# Side-chain replacements in a minibinder against a Sphingomonas DUF6950 protein

The target is a DUF6950 family protein from Sphingomonas.

Target sequence: MHDLERRAQAVRATLSHWQGKPFAYGAVDCVKVGAWHLRQMGHHLTLGLAKAGTYRSAKGAKRALTKAGHDSVAAALLAGGLEQIPLAMALPGDLVLAEGSHGLESVGILIGNGAIAGFHEDAPDAGLQVIRLNSFAPVEAWRA

Starting binder sequence: MLSKEEAEKIAREIFEKDFGIKADDLTVEFDSEDKKAGVYKFKWNSKSNPELKKYIDELVIFYS

In silico complex, binder last:
Amino acid sequence: MHDLERRAQAVRATLSHWQGKPFAYGAVDCVKVGAWHLRQMGHHLTLGLAKAGTYRSAKGAKRALTKAGHDSVAAALLAGGLEQIPLAMALPGDLVLAEGSHGLESVGILIGNGAIAGFHEDAPDAGLQVIRLNSFAPVEAWRA
Amino acid sequence: MLSKEEAEKIAREIFEKDFGIKADDLTVEFDSEDKKAGVYKFKWNSKSNPELKKYIDELVIFYS
């Protein structure tokens, strides 16, 4: 399978799986979506995102990561064996991070044509959506 | 901050190194800039495998 096809299929699977699931910390959130998407890309994360535990808020998500041994989402990704890359080198299917509340990064999935799979704050009940890059403001990228 | 020329070089490197499309099979052309997002957008094609465009229509390069 060509890498472009593999990346496109993983993005499509992630969007299809998570759309229509209302946002809820600890169940349907960008960290959970990100971890799920990495498994579609062939990663076997056994630390950090997959073991974040139960939580119901952004502060709770941060505490769950800390309890799992990670100071941040980026730290969990590094511990899971992913490589941070320059944002300019990001490809469709890669993870992008932006600043979030309470010291927790926001996680998005880069889509081709300048979009991100992420949650739209104005439509949390719609689940995972395609959103514009300027609404997400990524600051770093991770090779999925 | 990347120039358009530097971003085009990166786009060519991605297709050649990450996607294995040889330089003589690859076309890359600047299409547009989205200043709000800080990206350059490049049209591309593989002469031998034109069907690959269906997976990614344009490559987007963050320049800021």

Every effect on binding described here is estimated from modelled complexes, so the structures and outcomes are both computed, not measured.

## Binder loops near target A88 and N134

What does L2W, in the loop that begins the binder, do to the starting design?

Predicted binding is far weaker. Binder L2 only grazes target A88, and with tryptophan there the binder cannot be placed reliably on the target. The large ring may be hard to accommodate, but so faint an original contact does not explain the drop. The starting design remains the template, meaning the best design so far, on which each round builds.

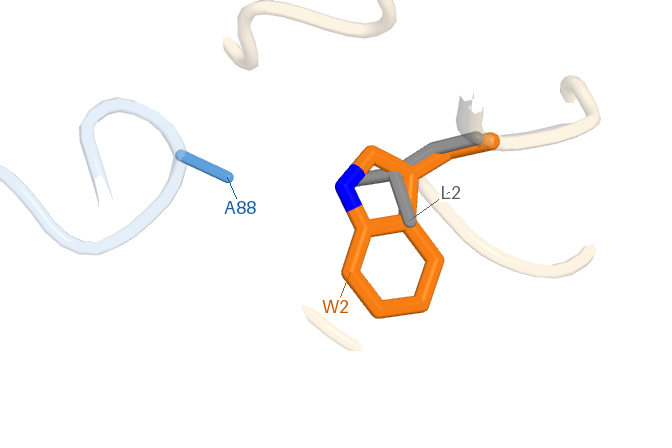
Close-up of L2W near target A88, with the old side chain in gray, the new one in orange and the target in blue. Here and below, any dashes link polar atoms that lie close in one sampled model; the text follows the consensus of the predictions, so the two can differ.

How does the design respond when K36A trims a loop lysine to a methyl group?

Computed binding hardly moves, and the template keeps K36. Alanine rests against target N134 just as lysine does, which suggests that the long chain and its positive charge contribute little here.

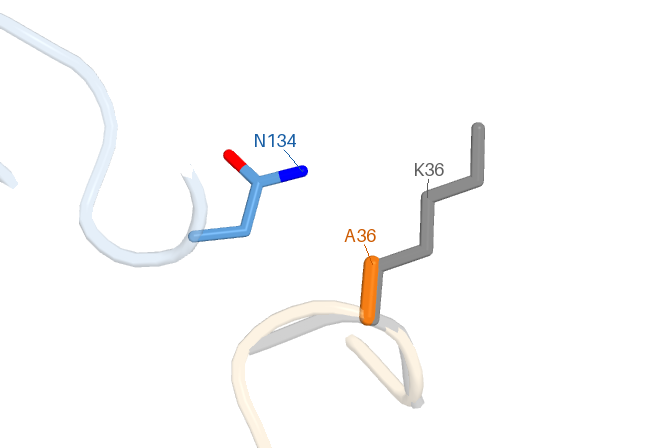
Close-up of K36A beside target N134.

## Around the target's first helix, L91 and P92

What follows from I56L, which exchanges two isomers in the loop after the binder's second helix?

Computed binding goes up sharply, and L56 enters the template. Both side chains lie against target L4 and P92, while isoleucine's contact with target G112 is absent from this model. No added contact explains the gain. Leucine branches farther from the backbone, so it may fit this nonpolar patch with less strain.

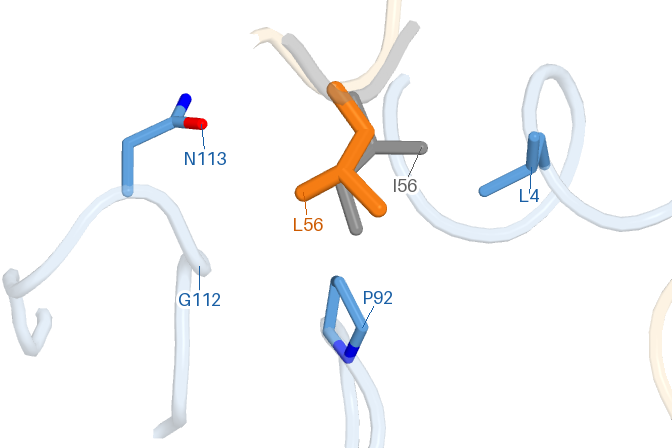
Close-up of I56L among target L4, P92, G112 and N113.

Next door in the second helix, what is the effect of Y55L?

The replacement is expected to hurt, so Y55 stays. Tyrosine covers target L4, E5 and A8 and forms a hydrogen bond to E5. Leucine reaches the same residues, but its side chain cannot make that bond, a likely reason for the decline. Binder I14 also loses touch with target M89.

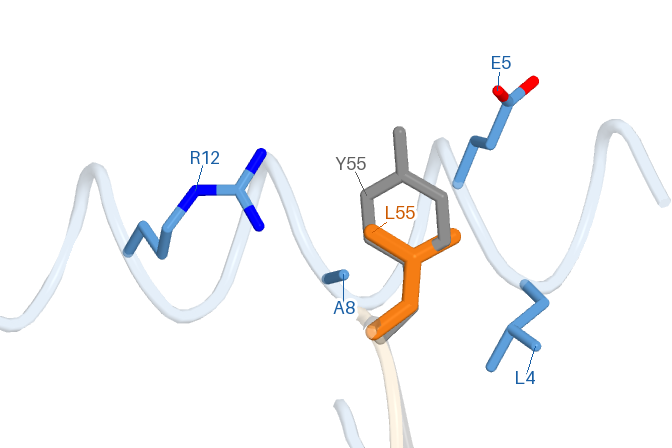
Close-up of Y55L with target L4, E5, A8 and R12.

How does D18H + G38P, changing the binder's first helix and a loop, compare with the template?

Predicted binding is stronger, and both replacements are carried forward. H18 keeps the aspartate's contact with target L91 and adds a hydrogen bond to target D3, which binder F19 now touches too. Removing a negative charge near that acidic residue may also be useful. Neither G38 nor P38 has a consistent target contact, though proline could stiffen the binder's loop. The round cannot divide the credit between them.

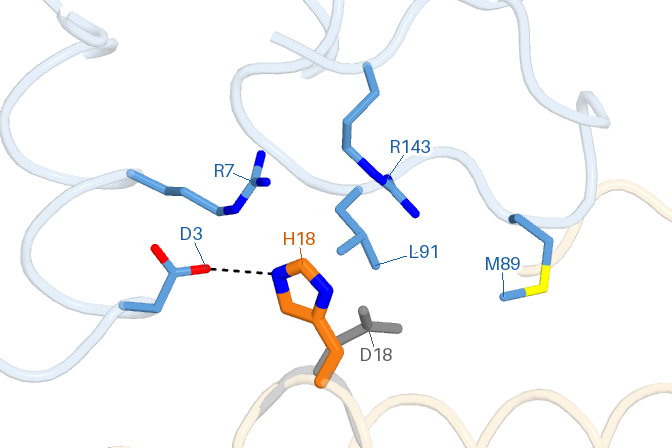
Close-up of D18H with target D3, R7, M89, L91 and R143.

## The binder's third strand and its surroundings

What happens when A37L + V60I enlarges one side chain in a loop and another in the third strand?

Computed binding goes down, and neither is kept. L37 settles against target L133 and N134, which alanine only brushes. I60, like valine, skims target A90, N113, G114 and L133, and it just reaches L110. Meanwhile, binder K36 leaves target N134, and binder D57 loses its backbone hydrogen bond to target N113. The added bulk may shift neighboring residues, but either replacement could be responsible.

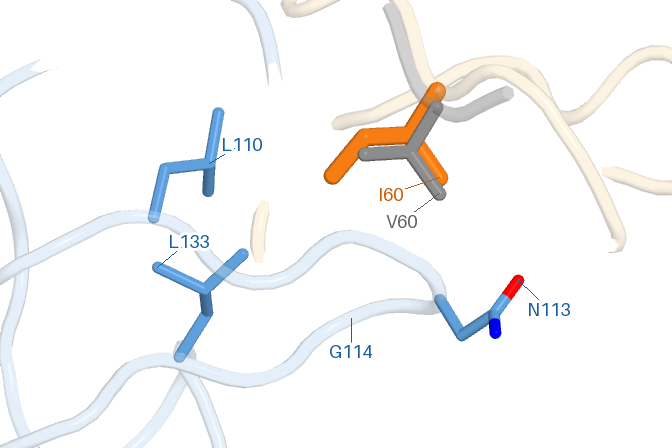
Close-up of V60I with target L110, N113, G114 and L133.

And what of V60I + I61F, at adjacent positions in that strand?

This pair is expected to hurt badly, leaving the template as it is. Before the change, binder I61 sits against target A88 and V60 makes only light contacts. Afterward, the prediction finds no dependable arrangement of the complex, so there are no new contacts to interpret.

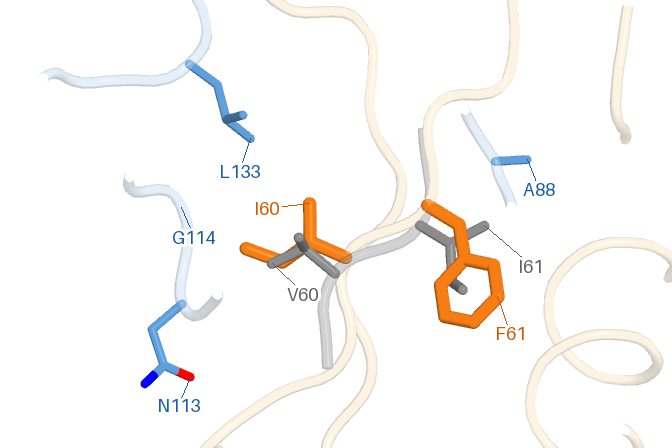
Close-up of V60I + I61F with target A88, N113, G114 and L133.

Where does L59I + I61E, pairing an isomer with an acid in the same strand, take the design?

Predicted binding becomes much weaker, and the pair is dropped. Binder L59 has only a glancing contact with target L91, while I61 meets target A88. The altered binder cannot be positioned with any certainty. A charged glutamate is plausibly a poor partner for alanine's methyl group, although L59I may contribute as well.

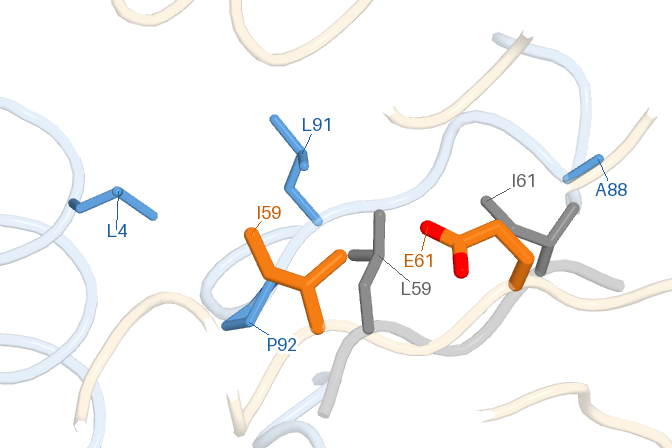
Close-up of L59I + I61E with target L4, A88, L91 and P92.

At those same positions, what does L59G + I61M do?

Computed binding falls steeply, so the template is unchanged. M61 still reaches target A88, but G59 gives up leucine's light touch on target L91. That is a small loss for so large an effect. Glycine may loosen the strand, or flexible methionine may fit less snugly than isoleucine.

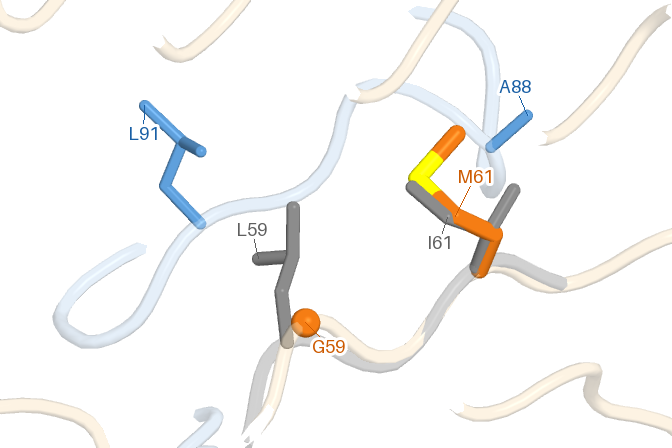
Close-up of L59G + I61M near target A88 and L91.

What does I61F do on its own?

It makes predicted binding far weaker, and I61 is retained. Despite its size, phenylalanine only grazes target A88, where isoleucine sits closely, and binder K36 loses its contact with target N134. Being nonpolar is apparently not enough at position 61, where shape seems to matter too. This replacement alone could account for the result of V60I + I61F.

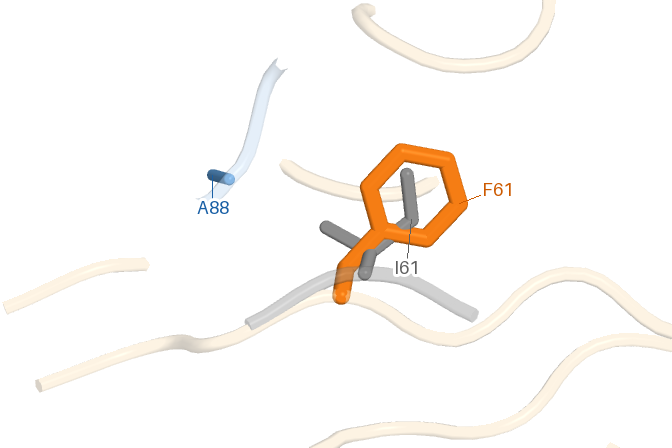
Close-up of I61F beside target A88.

## Binder loops near target N134 and P92

Does K36R, trading one positive loop residue for another, change anything?

Predicted binding stays about level, and the template keeps its lysine. Arginine preserves the contact with target N134 but brings its charge close to the similarly charged target R132, at no evident net cost. With alanine, lysine and arginine all faring alike, binder position 36 looks tolerant.

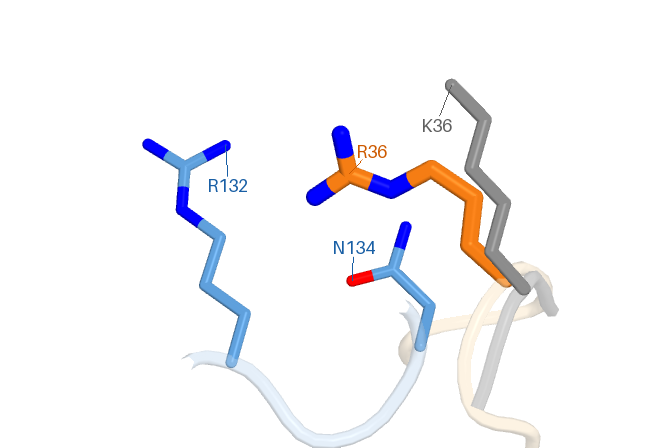
Close-up of K36R with target R132 and N134.

What comes of L56E, which puts an acid in the loop after the second helix?

Computed binding goes down a long way, and L56 stays. In the template, leucine nestles against target L4, P92 and G112, whereas glutamate finds no lasting contact. Backbone hydrogen bonds from binder F19 to target H2 and from binder D57 to target N113 also disappear. A new salt bridge between binder D34 and target R132 does not compensate. The cost of burying a charge on a nonpolar patch probably pushes the binder into a different position.

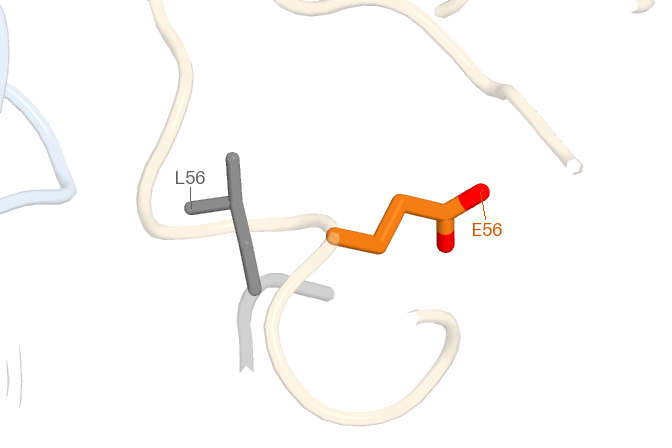
Close-up of L56E, with the old binder laid onto the new pose.

## Across the interface: target L133, N113, D3 and A88

How does F62W, with its larger ring in the third strand, fare?

It is expected to make little difference and is not adopted. Tryptophan keeps phenylalanine's contacts with target L87, L133 and P138 and adds L110, while binder V39 and V60 close in on target L133. Touching more of the target does not necessarily strengthen predicted binding.

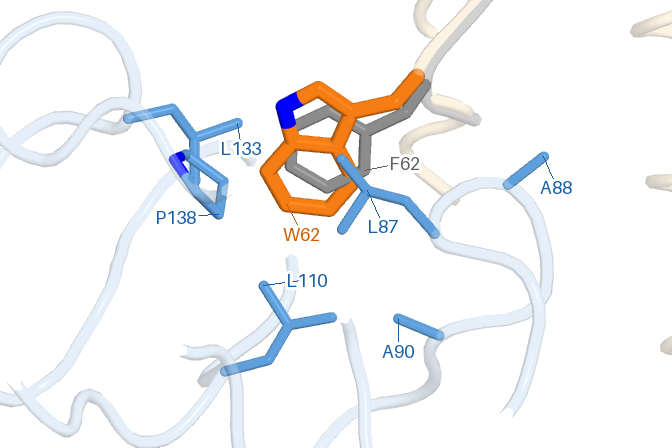
Close-up of F62W with target L87, A88, A90, L110, L133 and P138.

What is the result of removing a loop charge with D57N?

Computed binding is essentially unchanged, so D57 remains. Its backbone hydrogen bond to target N113 gives way to a faint contact between asparagine and the same residue. Neither that bond nor the negative charge appears essential.

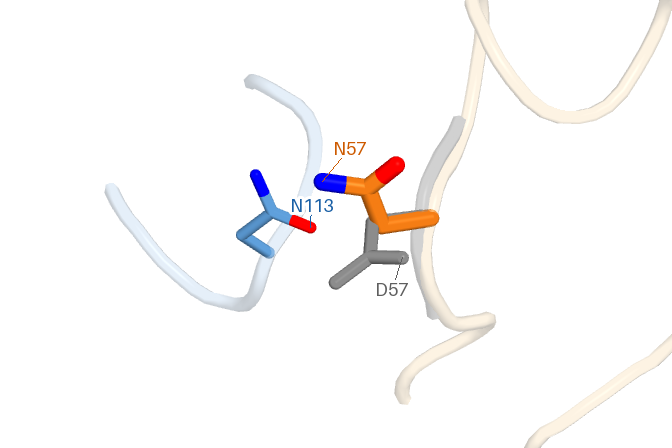
Close-up of D57N beside target N113.

In the binder's first helix, what does F19L do?

Predicted binding holds roughly steady, and the template keeps F19. Leucine retains the backbone hydrogen bond to target H2 and the contacts with H2, L4 and L91, but no longer reaches D3 or R7. Binder H18 loses its hydrogen bond to target D3 and exchanges target L91 for M89, while binder I10 gains target A88. These shifts may offset one another, and an aromatic ring seems optional here.

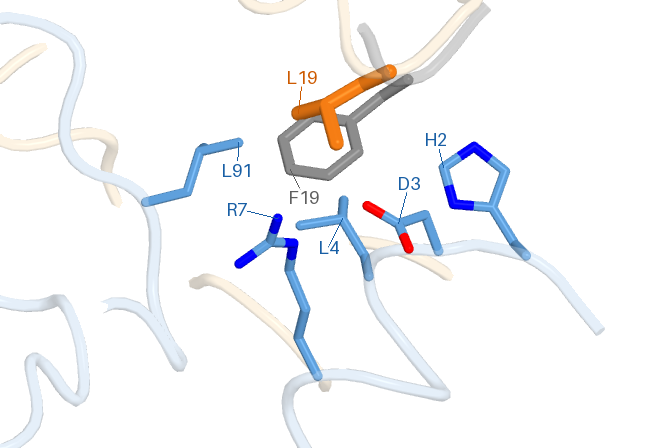
Close-up of F19L with target H2, D3, L4, R7 and L91.

How does I10V + I61Q, in the first helix and third strand, affect the complex?

Much weaker binding is predicted, and both replacements are discarded. Valine skims target A88 and M89 much as I10 does, but Q61 loses isoleucine's hold on A88. Farther away, binder W44 leaves target L4, binder L56 leaves target P92, and binder F19 loses its hydrogen bond to target H2. The polar glutamine is the likelier cause, though it is not tested alone.

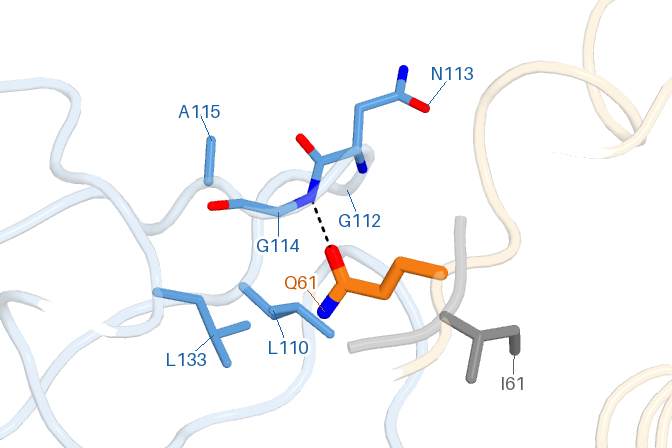
Close-up of I61Q, with the old binder laid onto the new pose, showing target L110, G112, N113, G114, A115 and L133.

What happens when F62I exchanges the third strand's phenylalanine for a branched side chain?

Computed binding goes up, and I62 joins the template. It keeps the contacts with target L87 and L133 but gives up P138. Binder H18 gains target R143, binder K36 leaves target N134, and binder D57 and E58 lose their backbone hydrogen bonds to target N113. The contacts do not readily explain the gain. Isoleucine's preference for strands, or its more compact shape, may suit this site better than either aromatic residue.

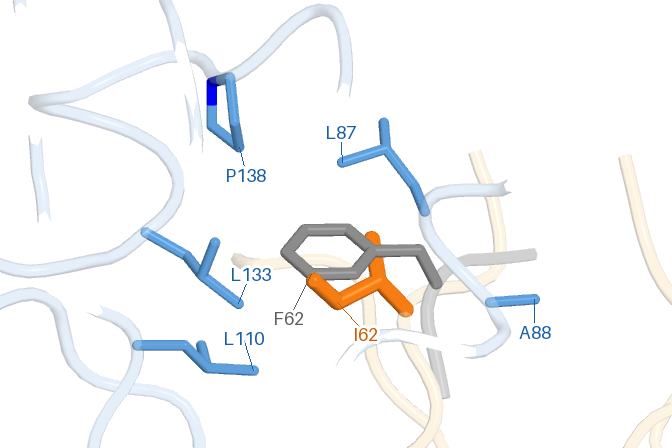
Close-up of F62I with target L87, A88, L110, L133 and P138.

## The whole interface

The best design carries D18H + G38P + I56L + F62I. Its predicted binding is far stronger than that of the starting design, and its interface is modelled with confidence.

Final binder sequence: MLSKEEAEKIAREIFEKHFGIKADDLTVEFDSEDKKAPVYKFKWNSKSNPELKKYLDELVIIYS

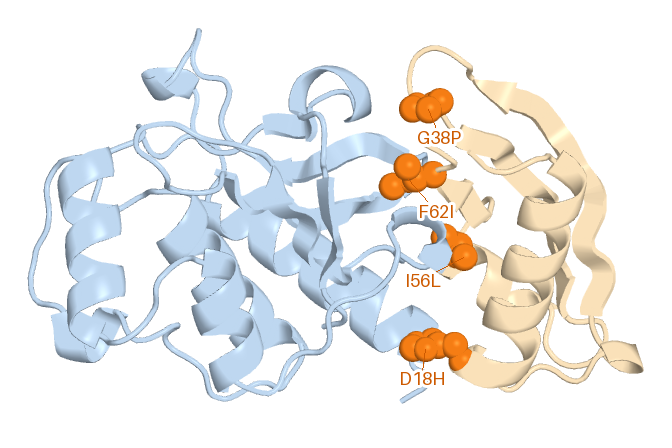
The whole final complex, with the target in pale blue, the binder in pale orange and the side chains that differ from the start as orange spheres.

The predictions favor a largely nonpolar interface with closely fitted side chains. Around target L4, L91 and P92, it is carried by binder I14, F19, W44, L52, Y55 and L56. Leucine is the best of the residues tried at 56, tyrosine at 55 supplies a hydrogen bond to target E5, and position 19 accepts phenylalanine or leucine. Histidine at 18, near target D3, is favored in combination with proline at 38. In the binder's third strand, the predictions prefer isoleucine both at 61, against target A88, and at 62, against target L87 and L133.

They argue against glutamate at binder position 56, phenylalanine at 61, leucine at 55 and tryptophan at 2. Every paired replacement involving positions 59 to 61 also lowers computed binding, so L59, V60 and I61 are best left in place, whereas loop positions 36 and 57 tolerate the alternatives tried.